The target is an AlpA family transcriptional regulator from Frankiaceae.

Target sequence: MDELPLLVGSGDIARALGVTRQAVDHRLRSDPAAPAAAGVVNRTSAWNGTRIWWREDVDRWLNLEPDRWHRLLASTVRGG

Starting nanobody, numbered sequentially along its chain: QWQLVESGGGLVQAGGSLRLSCTASGFSVSNNAMAWYRQTAGNEREWVAFIIGDKPLHYAKSVKGRFTISRDNAKNTVYLQMNSLKPEDTAVYYCATIASDLDTDYIIAYWGQGTPVTVSS

Backbone model:
């Protein structure tokens, strides 16, 4: 399972950059070059949910190498 | 508890069509990103199609123009309409919901059991 994730959240971006999620959220709001979110997940009637981004858009925005995401894959394991 | 149940798989001849269904319980399909993946024996799962909100729809290059992902929110169901099927489309097809962990905002996928599709030449 070596393929890079197609979608990332602000926590994934923070982990890839070695910064806080708060710092990532700030950059996403303040940088006019930041990518638009791909959409929103975890919506409920009481909450507008959490934004997600295409990893490729984030790579382009931050000039990230695939290397940075491989550390993310190694530390993120989930199953259904 | 979140569950995804795929159905609609089976045996079909090349050039034929199938519609896969994925019914969710425990959450609304409109509230998360939904996806179809597929897996052949001895290989890792590969993405096929994503639907996030109403737009945009995303397809793997190998299926674009032949497959269509759609959603029926009233039935809490996501579909994969597969047309012009080829033997290389033979796989187990998995429905997935994509969400984030609320504490970390890490992306998490939850999977259904899979529905097998066999395309004979």
């Amino acid at each position: 399972m070596d393929e890079l994730p197609l979608l990332v959240g602000s926590g994934d971006i923070a982990r890839a950059l070695g910064v806080t999620r708060q710092a990532v959220d700030h950059r996403l709001r303040s940088d006019p070059a930041a990518p638009a979110a791909a959409g929103v997940v975890n919506r409920t009637s009481a909450w507008n949910g959490t934004r997600i981004w295409w990893r490729e858009d984030v790579d382009r925005w931050l000039n990230l190498e695939p290397d940075r995401w491989h550390r993310l894959l190694a530390s993120t394991v989930r199953g259904g | 508890q979140w569950q995804l149940v795929e159905s609609g798989g089976g045996l079909v001849q090349a050039g034929g069509s199938l519609r896969l269904s994925c019914t969710a319980s425990g959450f609304s399909v409109s509230n998360n990103a939904m996806a179809w993946y597929r897996q052949t024996a001895g290989n890792e799962r590969e993405w096929v199609a994503f639907i996030i909100g109403d737009k945009p729809l995303h397809y793997a290059k190998s299926v674009k123009g032949r497959f269509t992902i759609s959603r029926d929110n009233a039935k809490n169901t996501v579909y994969l309409q597969m047309n012009s099927l080829k033997p290389e489309d033979t796989a187990v097809y998995y429905c997935a919901t994509i969400a984030s962990d609320l504490d970390t905002d890490y992306i998490i996928a939850y999977w259904g059991q899979g529905t097998p599709v066999t395309v004979s030449s």

All structures and binding effects described here are computed predictions, not measurements.

## Design 1

In the binder's CDR3, I107 rests against target V8, G9 and I52, while A109 grazes the target's tail. What does I107T + A109F do?

Prediction: Binding is about unchanged, and the start remains the working design. T107 gives up target G9 but adds a hydrogen bond to D12, possibly an even trade. F109 stays peripheral.

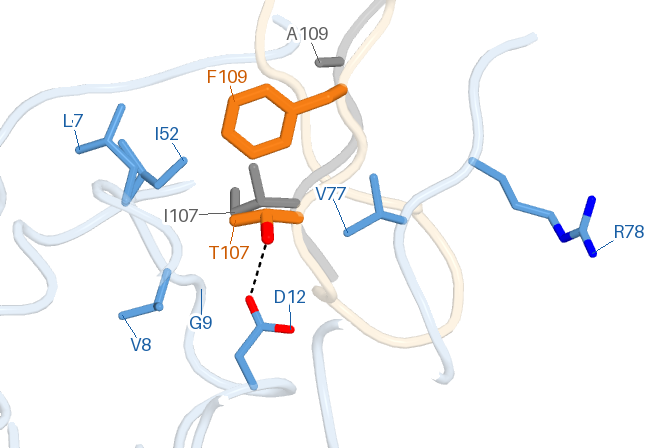
I107T + A109F near target V8, D12 and R78, with old side chains gray, new ones orange and target residues blue. Each close-up shows one of several predicted models, with close polar atoms joined by dashes; the text goes by what most predictions agree on, which may be fewer bonds.

## Design 2

Binder S100 hydrogen-bonds to target N42 through both side chain and backbone. How does S100G fare?

Prediction: The calculation has no real preference, so S100 stays. Glycine keeps the backbone bond, suggesting that the serine hydroxyl adds little.

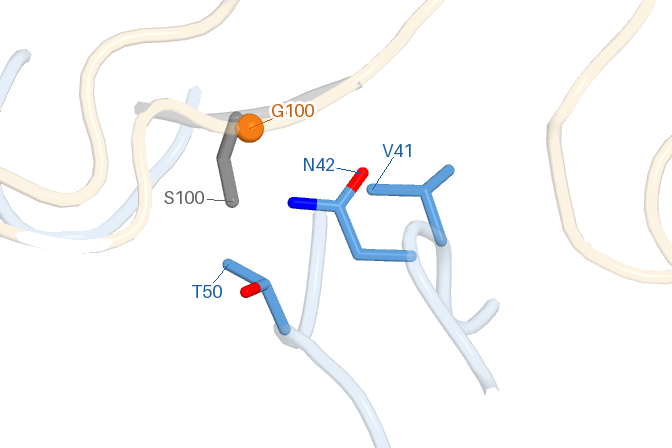
S100G beside target V41, N42 and T50.

## Design 3

In CDR1, binder N32 hydrogen-bonds to the backbone of target N42. What follows from N32K?

Prediction: The mutation is expected to hurt and is dropped. No reliable binding arrangement emerges. Lysine probably cannot reproduce the short amide's bonding geometry.

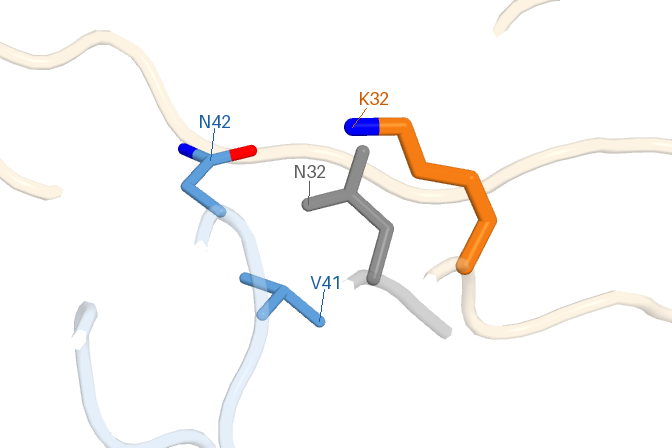
N32K beside target V41 and N42.

## Design 4

N32D + T104R changes the same asparagine along with binder T104, which only brushes target G11 and R21. What happens?

Prediction: The pair is strongly disfavored by the calculation and is set aside. The binder cannot be placed with confidence. Aspartate cannot donate a hydrogen bond as asparagine does, which may matter, but T104R could also be responsible.

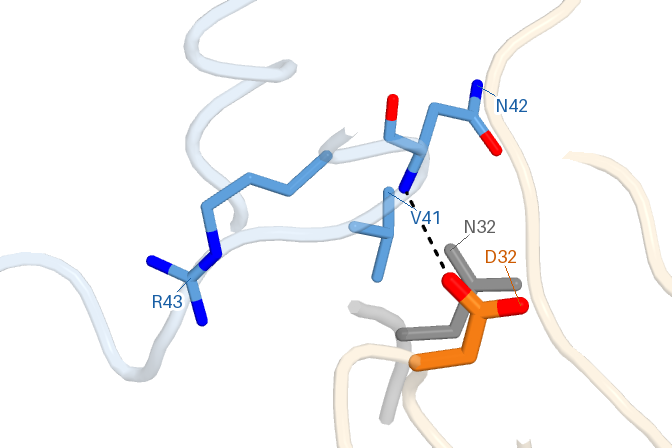
N32D beside target V41, N42 and R43.

## Design 5

Binder I52, in CDR2, lies against target L7, A38, G39, I52 and W54, while binder Y110 has no lasting target contact. What is the effect of I52R + Y110N?

Prediction: Computed affinity decreases sharply, and neither mutation is kept. The model finds no dependable pose. A charge on this nonpolar patch is plausibly costly, though losing Y110 may contribute.

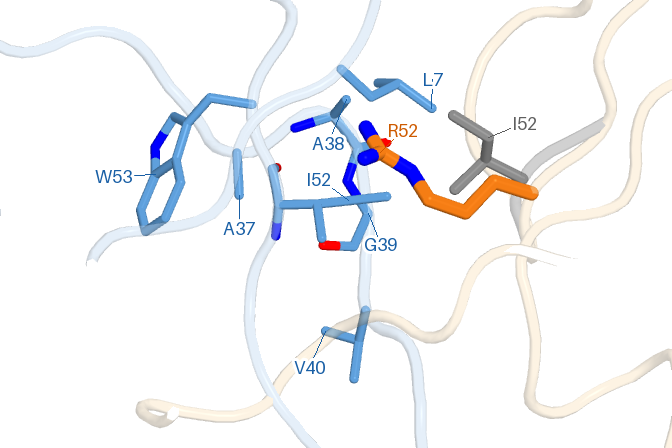
I52R laid onto the earlier design's pose, near target L7, A38, G39 and I52.

## Design 6

Also in CDR2, binder H58 leans on target W54. How does H58R compare?

Prediction: The mutation is predicted to stabilize the complex and enters the working design. R58 still touches target W54 and adds a salt bridge to E56. Its long, positive side chain probably suits these aromatic and acidic neighbors.

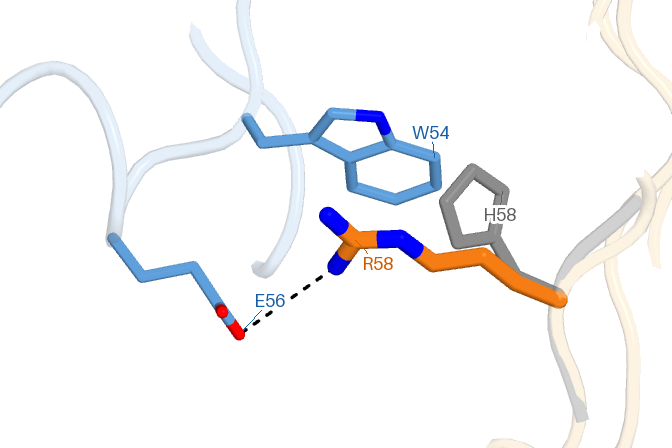
H58R with target W54 and E56.

## Design 7

Binder Y106 covers target G11, D12 and R15, and binder I107 meets V8, G9 and I52. What comes of Y106L + I107L?

Prediction: Modelled binding is essentially unchanged, so the working design stands. L106 retains target D12 and R15, while L107 trades packing against G9 for L7 and D12. The leucines appear to be adequate substitutes.

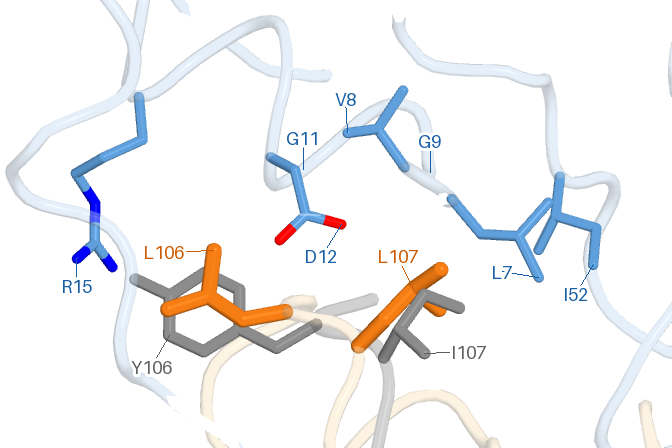
Y106L + I107L near target L7, V8, D12 and R15.

## Design 8

The backbone of binder D103 hydrogen-bonds to target R21, and binder Y106 lies along the helix bearing target R15. What does D103E + Y106P do?

Prediction: Computed binding is greatly reduced, and the pair is discarded. E103 has no stable contact, and P106 only skims target D12 and R15. Proline may both remove packing and distort CDR3, although its effect is not isolated.

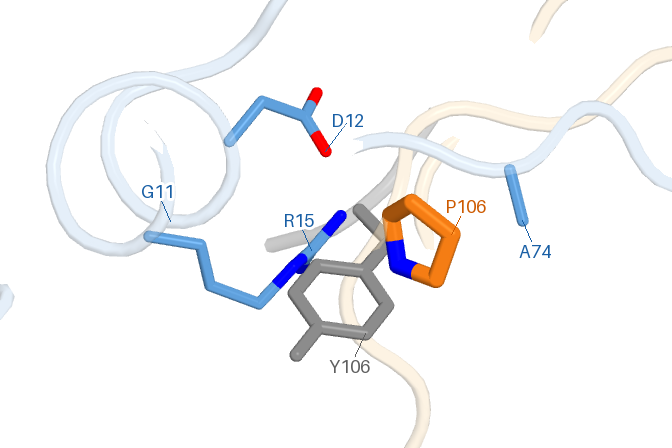
Y106P near target G11, D12 and R15.

## Design 9

Binder D105 hydrogen-bonds to target S10 and G11, touches R21 and sits near D25. Binder I107 contacts target V8, G9 and I52. How does D105G + I107V fare?

Prediction: Computed affinity increases, and both mutations join the working design. G105 keeps the backbone bond to target G11, and V107 fits against L7, V8 and I52. Less repulsion from target D25 or a better valine fit could explain the gain.

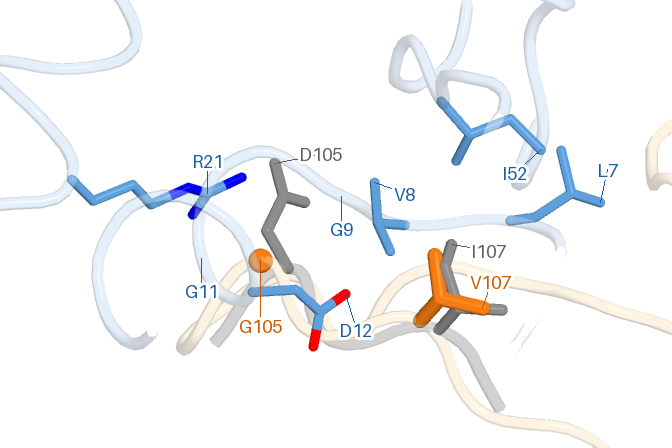
D105G + I107V near target L7, V8, G11 and R21.

## Design 10

Binder S100 now touches target T50 and bonds to N42 through its backbone, while binder G105 offers only its backbone bond to G11. What follows from S100V + G105W?

Prediction: The pair is expected to help and is carried forward. Both backbone bonds persist, with V100 contacting target V41 and T50, and W105 contacting target R21, W47 and T50. Added nonpolar packing is the likely reason, though neither mutation can take sole credit.

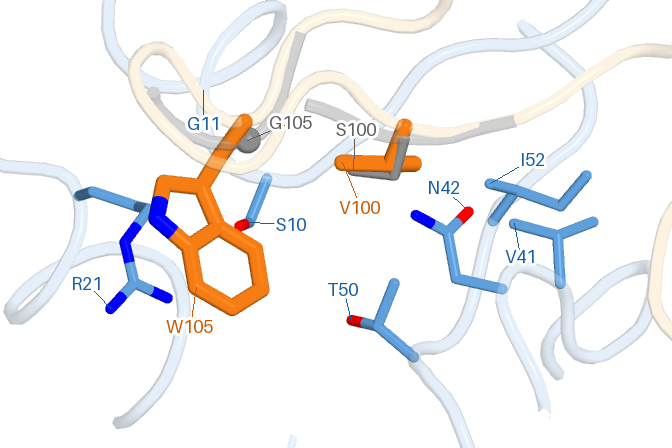
S100V + G105W near target G11, R21, V41 and T50.

## Design 11

Binder L102 rests on target W47. What is the effect of L102I?

Prediction: Modelled affinity holds about level, and L102 stays. Isoleucine touches the same tryptophan, which seems to accept either branching pattern.

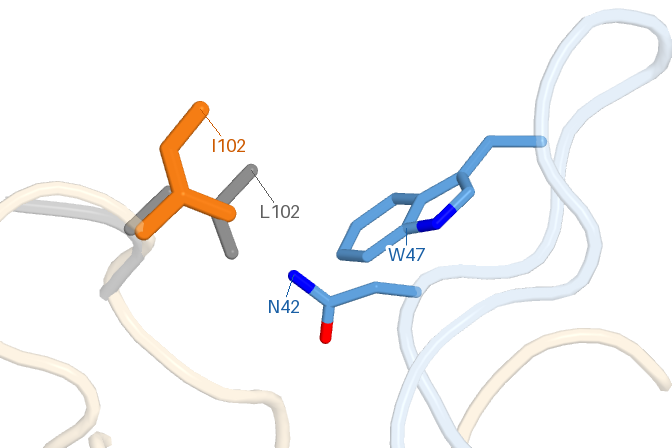
L102I beside target N42 and W47.

## Design 12

Binder V100 sits against target V41 and T50, and binder T104 hardly reaches G11. What happens with V100Y + T104I?

Prediction: The pair is predicted to destabilize the complex severely and is dropped. The binder shifts: Y100 reaches target G9 and G11, CDR3 picks up target L73, and W105 loses its backbone bond to G11. Tyrosine may be too bulky here, but T104I could share the blame.

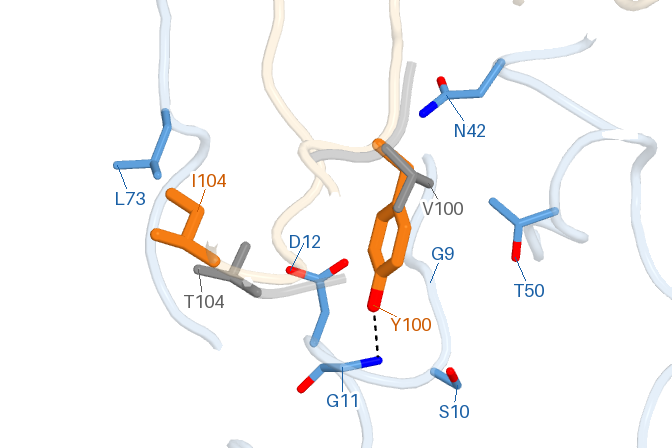
V100Y + T104I near target G9, G11, T50 and L73.

## Design 13

Binder S30 grazes target R43, while binder I52 contacts L7, A38 and G39. How does S30R + I52T compare?

Prediction: Computed binding is much the same, and neither mutation is adopted. R30 remains marginal, and T52 keeps only target G39. The contacts do not explain why the lost packing costs so little.

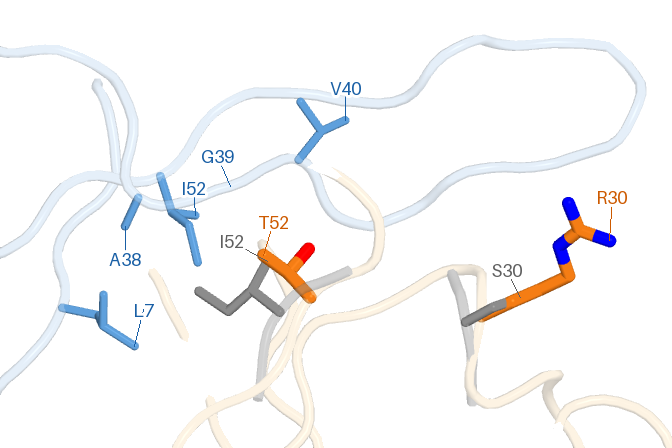
S30R + I52T, with target L7, A38 and G39.

## Design 14

Binder V100 meets target V41 and T50, and binder I108 lightly brushes S75, T76 and R78. What does V100L + I108L do?

Prediction: The calculation is about neutral, leaving the working design as it is. L108 stays peripheral. L100 exchanges target V41 for G9 and I52, while binder V107 loses target V8 and I52, so gains and losses may cancel.

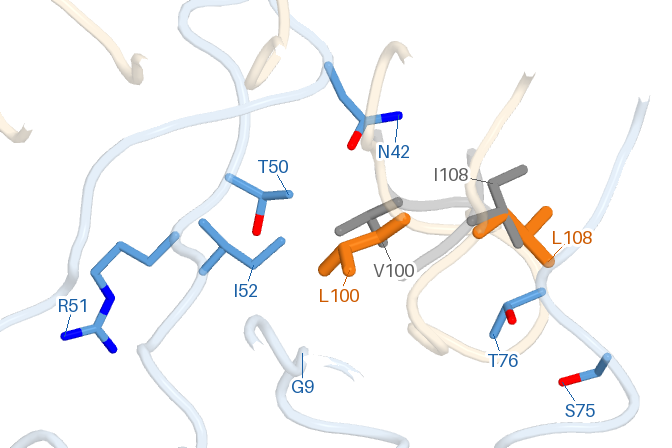
V100L + I108L near target G9, T50, I52 and S75.

## Design 15

Binder N31 pairs with the backbone of target N42 and R43, and binder W105 covers target R21, W47 and T50. What comes of N31D + W105G?

Prediction: Little change in affinity is expected, so N31 and W105 remain. The backbone-to-backbone bonds survive at both positions. The tryptophan's packing disappears, but binder V100 gains target I52, and binder L102 gains R21 and T50, perhaps compensating.

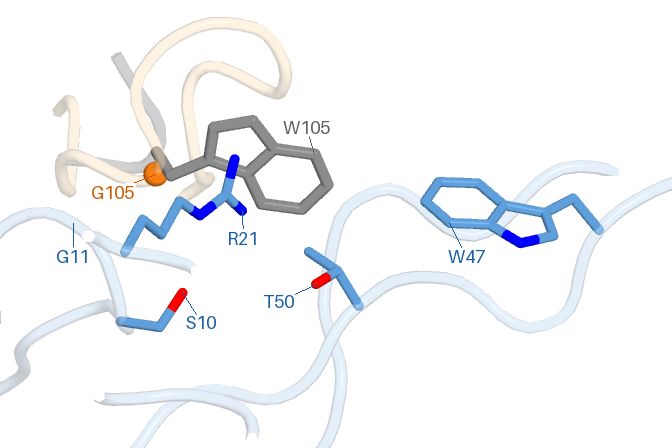
W105G near target G11, R21, W47 and T50.

## Design 16

Binder N32 still bonds to the backbone of target N42. How does N32G fare?

Prediction: Modelled binding is reduced, and N32 is retained. Glycine loses the bond and scarcely touches target V40 and V41. Together with the lysine and aspartate variants, this suggests a specific need for the amide.

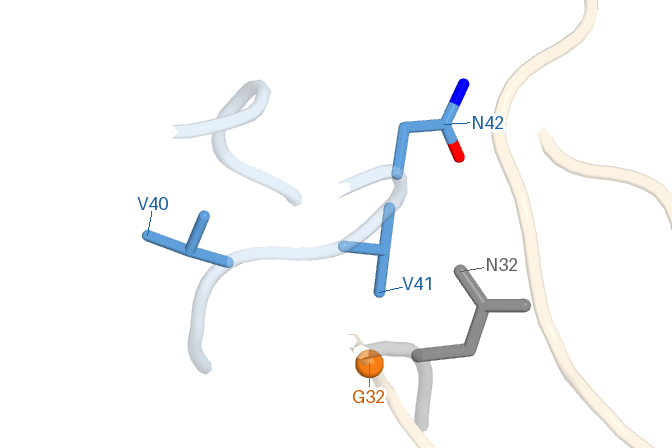
N32G beside target V40, V41 and N42.

## Design 17

Binder V107 nestles against target L7, V8 and I52, while binder Y110 has no consistent target partner. What follows from V107I + Y110L?

Prediction: The calculation strongly disfavors the pair, which is not kept. No trustworthy pose results. Earlier designs accommodate I107, so suspicion falls on losing Y110, which may support the shape of CDR3, though it is never changed alone.

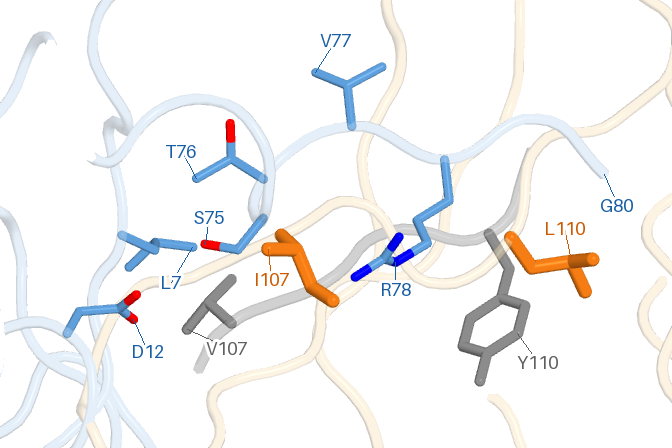
V107I + Y110L laid onto the earlier design's pose, near target L7, D12, V77 and R78.

## What the predictions favor

The best design of the series is design 10, which carries H58R + S100V + D105W + I107V and is predicted to bind far better than the start.

Final sequence: QWQLVESGGGLVQAGGSLRLSCTASGFSVSNNAMAWYRQTAGNEREWVAFIIGDKPLRYAKSVKGRFTISRDNAKNTVYLQMNSLKPEDTAVYYCATIAVDLDTWYVIAYWGQGTPVTVSS

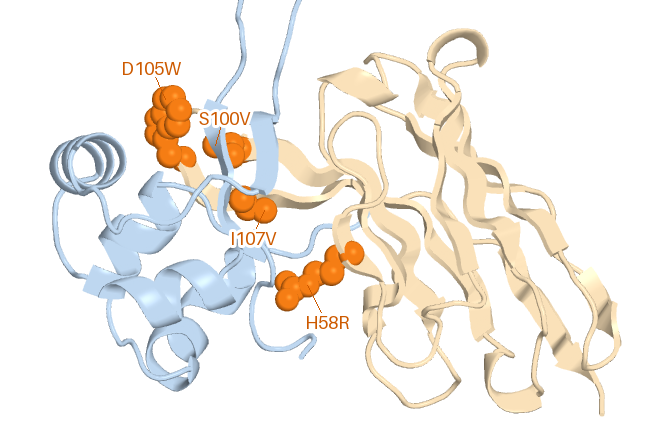
The final complex, with the target pale blue, the binder pale orange and side chains that differ from the start as orange spheres.

The predictions favor a binder that hydrogen-bonds to the backbone of target N42 and R43 through positions 31 and 32, with asparagine at 32. Binder W47, F50 and I52 cover the nonpolar surface around target L6, L7 and W54, although threonine is tolerated at 52. Arginine at 58, pairing with target E56, is the only gain traced to a single mutation.

In CDR3, the backbones of positions 100, 105 and 107 bond to target N42, G11 and D12. The favored combination has compact nonpolar side chains at 100 and 107, an aliphatic one at 102, and tyrosine or leucine at 106. Position 105 is uncharged in the leading designs, but need not be tryptophan.

The calculations argue against replacing binder N32. On the evidence of paired mutations only, they also discourage arginine at 52, a bulky aromatic at 100, proline at 106 and replacing T104 or Y110, even though those last two make little or no contact with the target.